# Substitutions in a minibinder against a bacterial DUF3737 family protein

Target, a DUF3737 family protein: MLRSSHLTFNYVNLIGKYSFQYIEDSVFSSCVFDTKDAFWHAKNIIIKDSVLKGEYLAWYCENVTFDNCTIIGTQPLCYCKKLKLMNCRMIDCDLSFEKSEVEATITSSVTSIKNPYKGTITVKEVDELIMDDEHAKGVVIAG

Starting binder: GAVFRETLDSDEVEQTSVLVPNPGSPTYTLVIKQRIKGEDEVDTFIFTVRTVAMARLIVRFLYGQRKAIARRRRARR

Modelled complex:
Amino acid sequence: MLRSSHLTFNYVNLIGKYSFQYIEDSVFSSCVFDTKDAFWHAKNIIIKDSVLKGEYLAWYCENVTFDNCTIIGTQPLCYCKKLKLMNCRMIDCDLSFEKSEVEATITSSVTSIKNPYKGTITVKEVDELIMDDEHAKGVVIAG
Amino acid sequence: GAVFRETLDSDEVEQTSVLVPNPGSPTYTLVIKQRIKGEDEVDTFIFTVRTVAMARLIVRFLYGQRKAIARRRRARR
């Protein structure tokens, strides 16, 4: 049976693993997730006003927007395309955005950013910027 | 007591779910346990939701998602 409607998840708190992998065409609002490997391979997703805690968040995503979210944990948001962050906080996030194509506005400091492939990441402060991949053309603007 | 208990069982996936109200709160706890048949690991998800309708949506979504993943693994073999 083919799905014909957009799914919306509001006010959902979750503790678990591998949540929402391969999810498509959905909206999350006012959610709190404490999970591992959440949102891998997600496509066409908007997440807003939410807290997302856990390692390896949202790898291999395409067309995913985080709006007014707090992201907590190591190695988030790697290997993504058409990734967008608006007014987000990234807490304890090291090795962030590796090989991702991203446009981001981050109002917190970020522990480290590693080899973003495309786009602009605007951040309050970054403690370590790692640009050791010749293909990493992303631009990080601090301040 | 539980608002509902449900077992969803297919050739690929077994899923159990239990929804209980939280004392003193306008929320519910939803516990979902999933296992892909042929594998030993049981994945446990604990949700807090505000409505029974949201709980039922999550139950059906997770079941459908896990079946799709299991079917893709079988098709690659």
């Amino acid at each position: 049976m083919l799905r014909s409607s957009h799914l919306t998840f509001n006010y959902v708190n979750l503790i678990g693993k591998y949540s929402f992998q391969y999810i498509e065409d959905s909206v999350f609002s006012s959610c709190v997730f404490d999970t591992k490997d959440a949102f891998w391979h997600a496509k066409n997703i908007i997440i807003k006003d939410s807290v997302l805690k856990g390692e390896y968040l949202a790898w291999y995503c395409e067309n995913v927007t985080f709006d007014n979210c707090t992201i907590i944990g190591t190695q988030p948001l790697c290997y993504c395309k058409k990734l967008k962050l608006m007014n987000c906080r990234m807490i304890d996030c090291d090795l962030s955005f590796e090989k991702s194509e991203v446009e981001a506005t981050i109002t917190s400091s970020v522990t480290s950013i590693k080899n973003p492939y495309k786009g602009t990441i605007t951040v309050k402060e970054v403690d370590e910027l790692i640009m050791d991949d010749e293909h990493a053309k992303g631009v990080v603007i601090a301040g | 007591g539980a608002v509902f208990r449900e077992t969803l069982d297919s050739d690929e996936v077994e899923q159990t779910s239990v929804l209980v109200p939280n004392p003193g709160s306008p929320t519910y706890t939803l516990v979902i346990k999933q296992r892909i048949k042929g594998e030993d690991e049981v994945d446990t998800f604990i949700f807090t939701v505000r409505t029974v309708a949201m709980a039922r949506l999550i139950v059906r979504f997770l079941y459908g998602q896990r079946k799709a993943i299991a079917r893709r693994r079988r098709a690659r073999r």

All structures and binding outcomes here are predictions, with no experimental measurements behind them.

## The helix face and the pairing strand

Trial 1 made the binder substitutions T44→I and Q65→H, and computed binding went down sharply. In the starting design, T44 on strand 4 only grazed target I15, G16 and K17, while Q65 on the helix hydrogen-bonded to the backbone of target Q21. The variant could not be placed reliably on the target. A rigid histidine ring may fit poorly at 65, but neither substitution was tested alone.

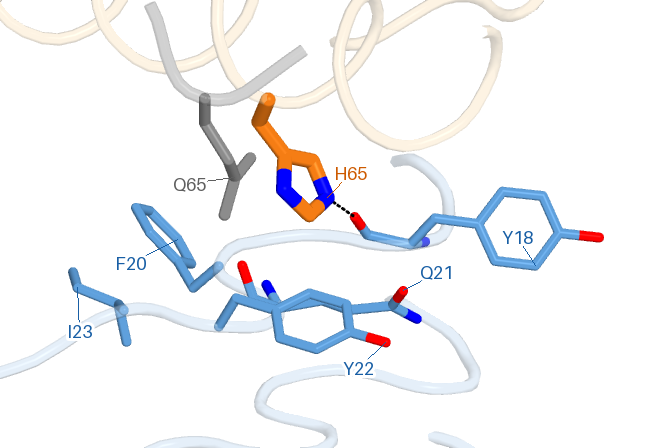
Q65→H near target Y18, F20, Q21, Y22 and I23, with the old side chain gray, the new one orange and target residues blue. Throughout, dashed lines are the polar contacts of just the one model drawn; only those that persist from model to model count as bonds in the text.

In trial 2, L57→G ranked far lower than the starting design, which remained the incumbent. The helix residue L57 had rested against target F9, and without it no dependable complex emerged. Glycine offers no side chain to cover an aromatic ring and also tends to destabilize helices, so either effect could have contributed.

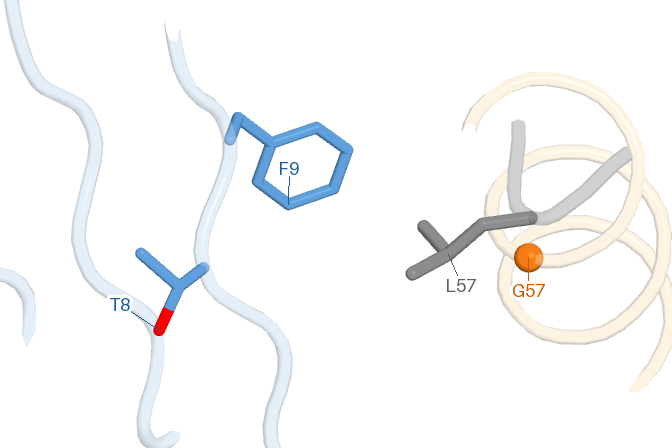
L57→G beside target T8 and F9.

Trial 3 combined D43→E with L57→W, and predicted affinity was much lower. D43 on strand 4 had only brushed target Y18, whereas L57 lay against target F9. The variant's position was too uncertain to assign new contacts. Tryptophan may have been too bulky here, although the longer acid at 43 could also have mattered.

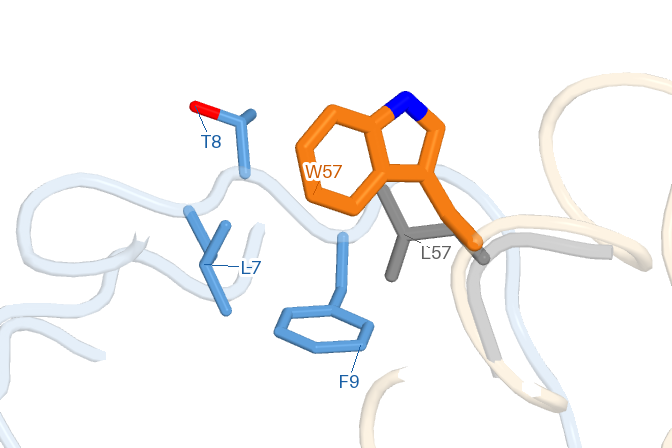
L57→W beside target L7, T8 and F9.

## Strand 4 and its flanking loops

With E41→N in trial 4, predicted binding was reduced. E41, in the loop before strand 4, had formed a salt bridge with target K17. The shorter, neutral asparagine found no stable partner, and binder L57 also lost its contact with target F9. The missing charge pair is the simplest explanation.

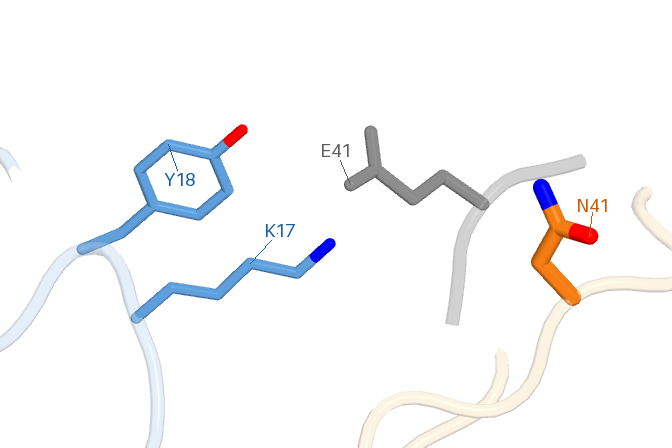
E41→N near target K17 and Y18.

Trial 5, R50→K, ranked lower than the incumbent. From the loop after strand 4, arginine and lysine both leaned on target Y11, so the contacts do not explain the difference. Arginine's flat guanidinium group may cover a tyrosine ring better, even though the charge is the same.

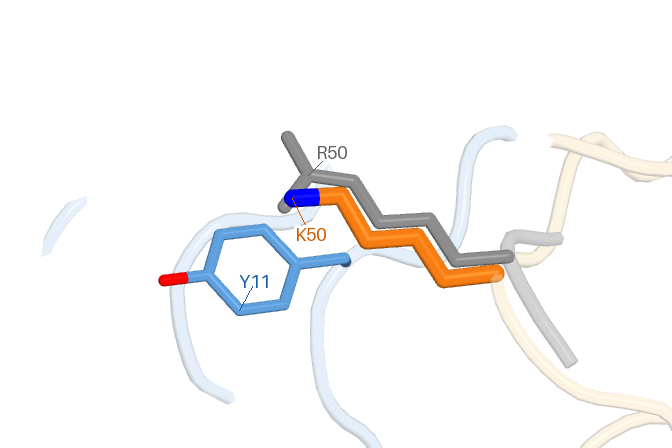
R50→K beside target Y11.

Trial 6 paired E41→Q with T44→I, and the modelled interface deteriorated. Glutamine kept glutamate's length but lost the salt bridge to target K17, which again suggested that charge mattered at 41. Isoleucine at 44 only skimmed target I15 and G16 and no longer reached target K17, and its share of the outcome is unknown.

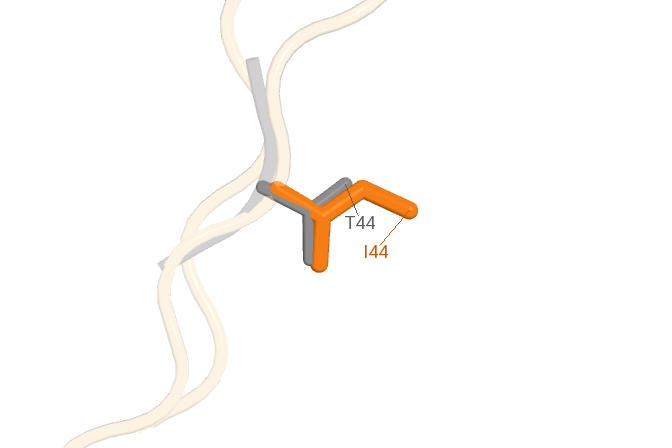
T44→I, with no target residue near enough to be drawn.

After D43→T and R72→M in trial 7, computed binding went down. T43 lightly touched target K17 as well as Y18. On the helix, M72 settled against target Y22, which arginine had only grazed, and binder F45 gained contact with target S19. These gains do not account for the result, which shows that added contacts need not raise predicted affinity.

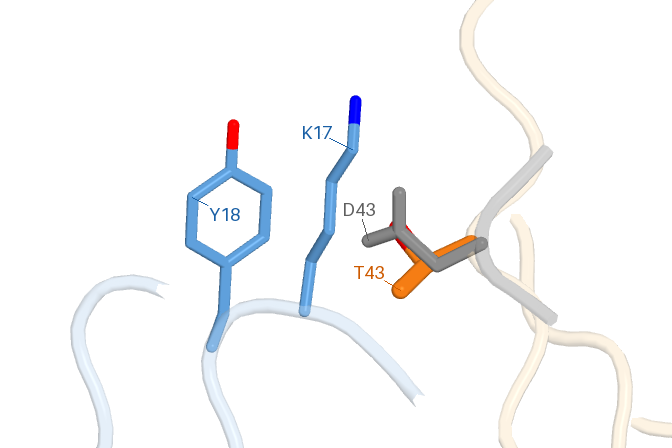
D43→T near target K17 and Y18.

Trial 8 introduced T48→F and R66→E, and predicted affinity was lower. F48 kept both the backbone hydrogen bond and the packing that threonine had made with target N13, as might be expected where strands pair through main-chain atoms. On the helix, E66 lost arginine's faint contact with target Y18. Either the charge reversal or the loss of a strand-favoring threonine could have been costly, but the contacts changed too little to tell.

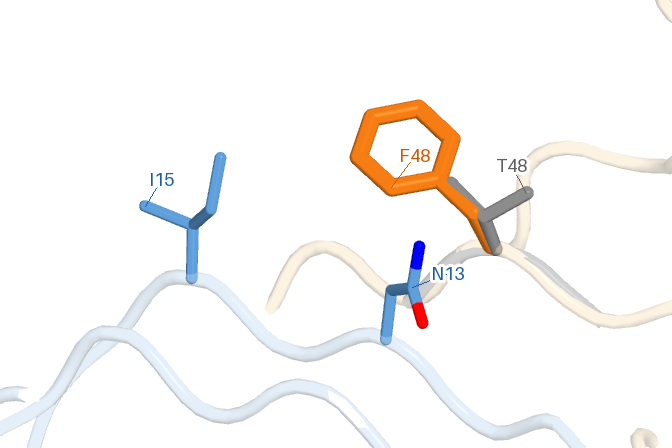
T48→F beside target N13 and I15.

## The hydrophobic core and its rim

In trial 9, F61→V sent computed binding up sharply, and the variant became the incumbent. F61 had reached from the helix to target L7, F20 and I23. The smaller valine sat against target F9 and F20, and binder F47 and L62 both gained contact with target F20. The phenylalanine ring had probably held the surfaces apart, so that trimming it let its neighbors close in.

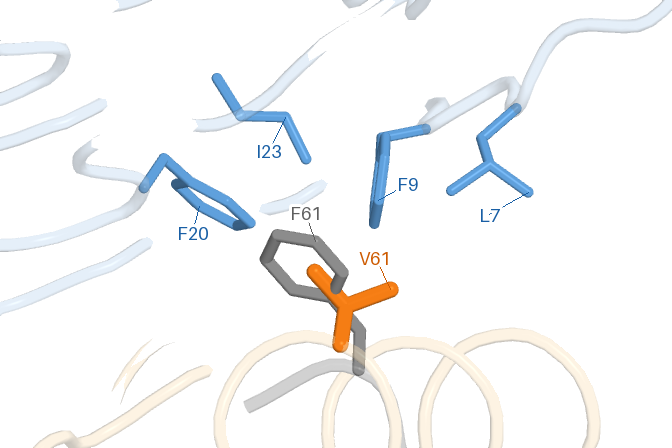
F61→V among target L7, F9, F20 and I23.

Trial 10 added D43→F and M54→W to the V61 design, and predicted binding was greatly reduced. In the incumbent, D43 lay against target Y18 and the helix residue M54 against target F9 and V12. No trustworthy arrangement was found for the variant. A rigid indole may not fit where flexible methionine did, though the new ring at 43 could equally have been responsible.

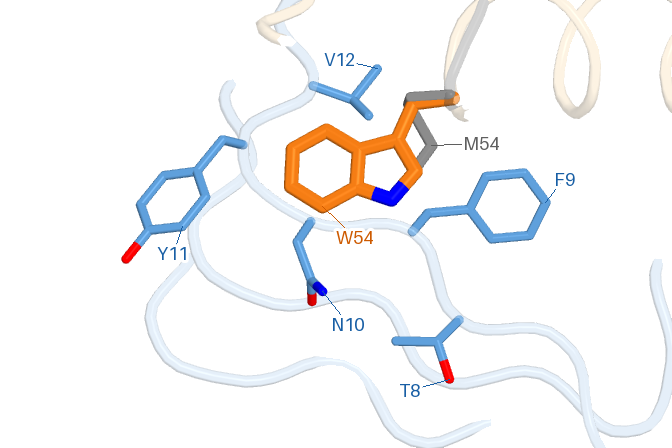
M54→W near target T8, F9, N10, Y11 and V12, with the variant laid onto the earlier design's pose.

Trial 11 made F45→H and F47→I, and the modelled interface improved, so both were carried forward with V61. F45 on strand 4 had lain against target L14, K17 and S19. Histidine packed against target L14 and G16 while hydrogen-bonding to target S19 and the backbone of target K17. A ring with polar nitrogens plausibly suits this partly polar rim, since phenylalanine cannot make such bonds. I47 kept contact with target L14 but gave up target V12 and F20, and binder V49 also parted from target V12. The gain belongs to the pair, as neither substitution was made alone.

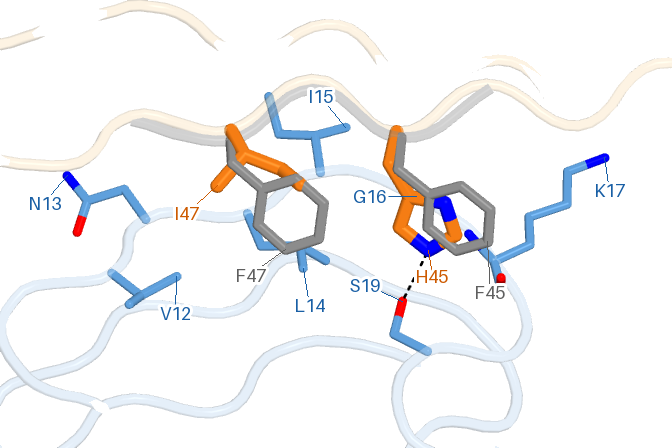
F45→H and F47→I along target V12 to K17 and S19.

Trial 12, L57→H with V61→M, ranked far lower than this new incumbent. H57 touched target L7 in addition to F9, M61 kept valine's contacts with target F9 and F20, and binder V49 regained target V12. The losses appeared on strand 4, where H45 left target L14 and G16 and lost its bond to the target K17 backbone. Larger helix side chains may have shifted the binder enough to unseat that histidine.

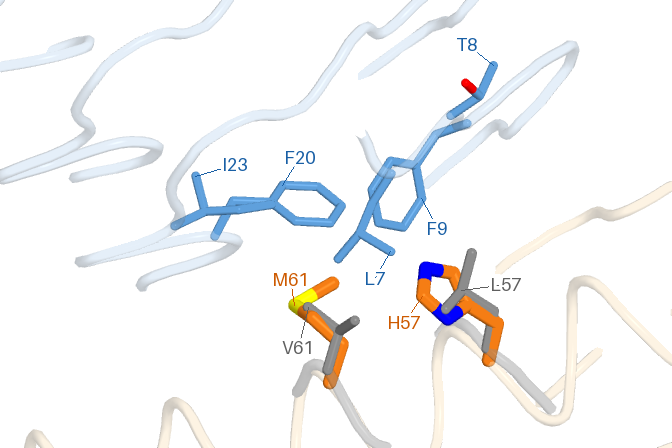
L57→H and V61→M among target L7, T8, F9, F20 and I23.

With L57→F and V61→L in trial 13, predicted affinity was much lower. F57 reached target L7 as well as F9, and L61 stayed on target F9 and F20, yet binder H45 lost the same packing and backbone bond as before. Both replacements were hydrophobic, which points to size or shape, more than polarity, as the shared problem.

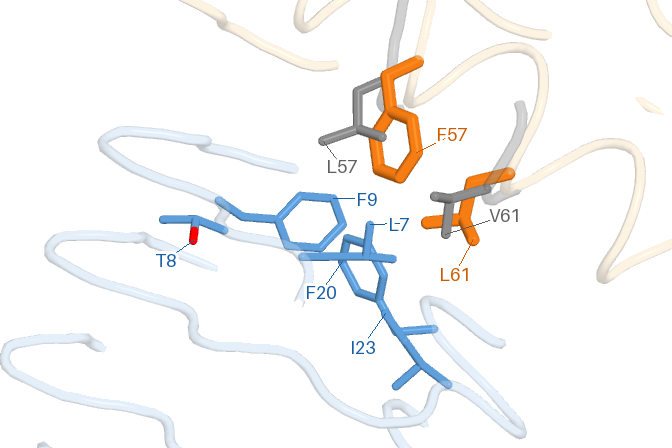
L57→F and V61→L among target L7, T8, F9, F20 and I23.

Trial 14 tested I47→M alone, and the modelled interface deteriorated markedly. Methionine still met target L14, and binder V49 returned to target V12, but H45 again lost its hold on target L14, G16 and the K17 backbone. Compact, β-branched isoleucine may seat the strand in a way that suits H45. Phenylalanine had served at 47 in earlier incumbents, so this preference could depend on the histidine nearby.

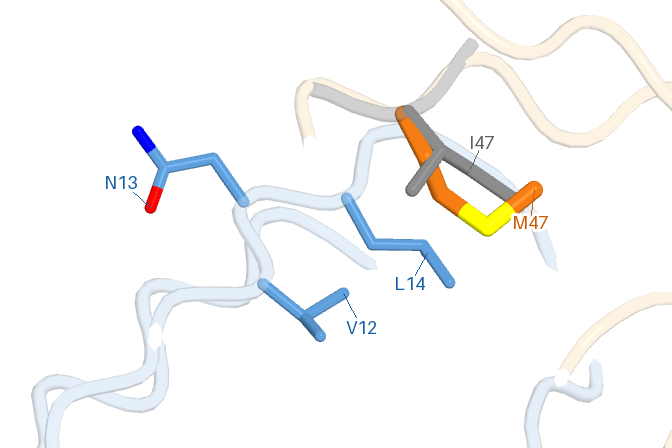
I47→M beside target V12, N13 and L14.

## Around the target's aromatic loop and outside the contact surface

In trial 15, Q65→S and R76→E improved predicted binding, and both joined the incumbent. Q65 had by then been packing against target F20 and Q21 and bonding to the F20 backbone. Serine stayed against target F20 and bonded to the backbone of target Q21. Binder H45, V61 and A68 gained packing against target S19, I23 and Y22, respectively. A shorter side chain may have let the helix approach this loop. Position 76 had no lasting contact before or after, but a longer-range effect of its charge reversal cannot be excluded.

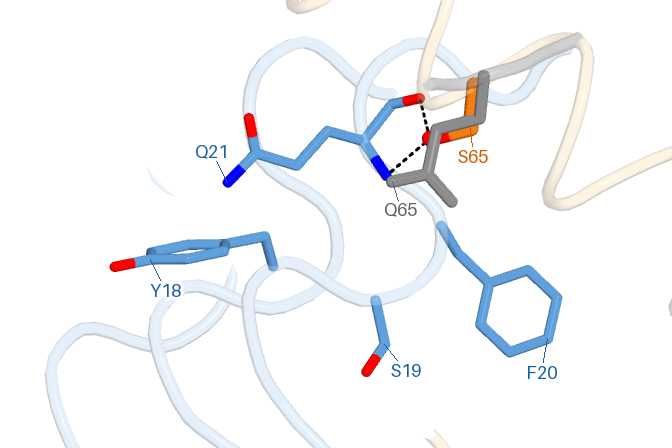
Q65→S near target Y18, S19, F20 and Q21.

Trial 16 combined H45→D with L57→W, and computed binding went down steeply. Aspartate kept the bond to the target K17 backbone but lost histidine's bond to target S19 and its packing against target L14, G16 and S19. W57 touched target L7 and F9, as leucine did in this incumbent, while binder V61 lost target I23. Both the missing ring at 45 and crowding at 57 are plausible causes.

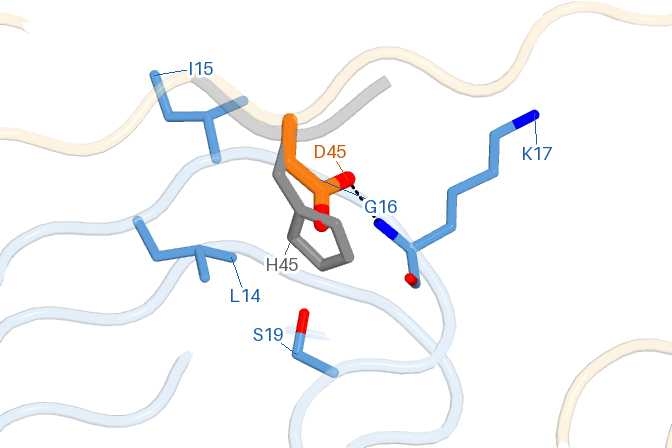
H45→D beside target L14, I15, G16, K17 and S19.

T16→D in trial 17 left predicted binding essentially unchanged and was not kept. Neither threonine nor aspartate at this strand 2 position made steady contact with the target, which probably explains why a new charge mattered so little.

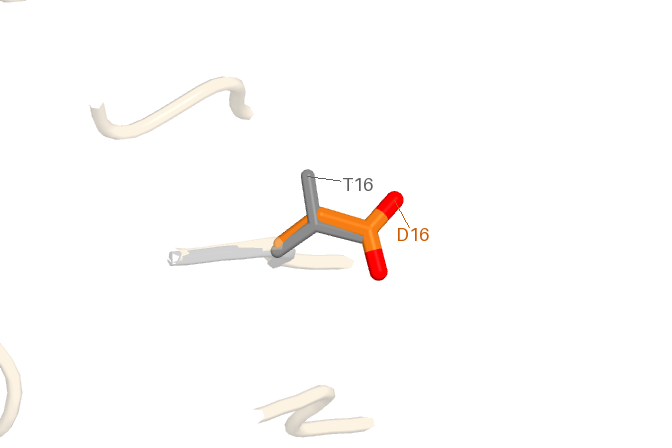
T16→D, with no target residue close enough to appear.

Trial 18, S65→T with R72→S, ranked about level with the incumbent, which stayed in place. T65 packed against target F20, Q21 and I23 but lacked serine's bond to the target backbone. S72 remained against target Y22 and hydrogen-bonded to it, whereas arginine had bonded to target Q21. Binder H45 lost its bond to the target K17 backbone, and V61 lost target I23. The gains and losses may have roughly cancelled.

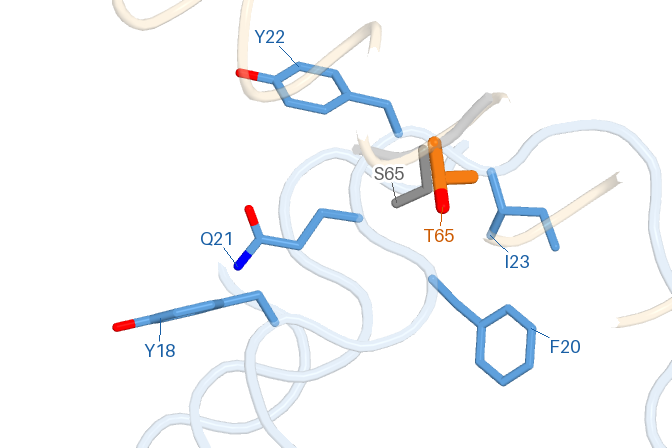
S65→T near target Y18, F20, Q21, Y22 and I23.

## The whole interface

The best design came from trial 15. It carried F45→H, F47→I, F61→V, Q65→S and R76→E, ranked far higher than the start, and had a confidently predicted interface.

Its sequence: GAVFRETLDSDEVEQTSVLVPNPGSPTYTLVIKQRIKGEDEVDTHIITVRTVAMARLIVRVLYGSRKAIARRRRAER

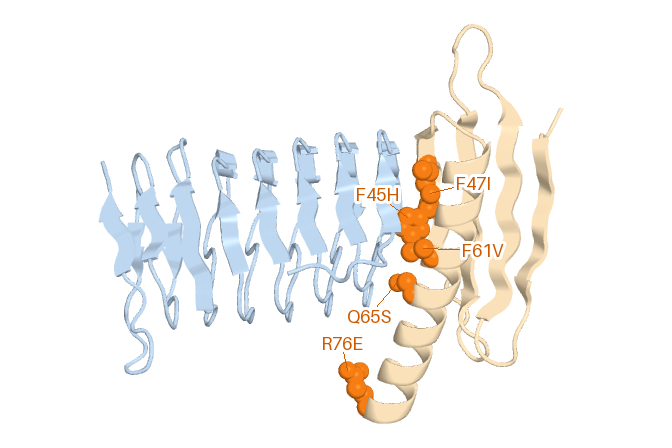
The final complex, with the target pale blue, the binder pale orange and the side chains that differ from the start as orange spheres.

The predictions favor a binder that pairs a strand with the target, through backbone bonds from I46 and T48 to target I15 and N13. Along that strand they favor histidine at 45, which can both pack and hydrogen-bond, together with isoleucine at 47 against target L14. In the flanking loops they prefer glutamate at 41 for target K17 and arginine at 50 for target Y11.

On the helix, they favor moderately sized hydrophobic residues: M54, L57, I58, V61 and L62 together covered target L7, F9, V12, F20 and I23. A small hydroxyl-bearing residue appears to suit 65, with A68, I69 and R72 extending the interface over target Q21 and Y22.

The predictions argue against a neutral amide at 41, methionine at 47, lysine at 50, glycine at 57 and phenylalanine at 61. Rings at 54 or 57, longer chains at 61 and aspartate at 45 also look unfavorable, though that evidence came only from paired substitutions. Any change to the core is best checked for its effect on binder H45, whose modelled contacts were repeatedly lost even when the substituted residues kept their own.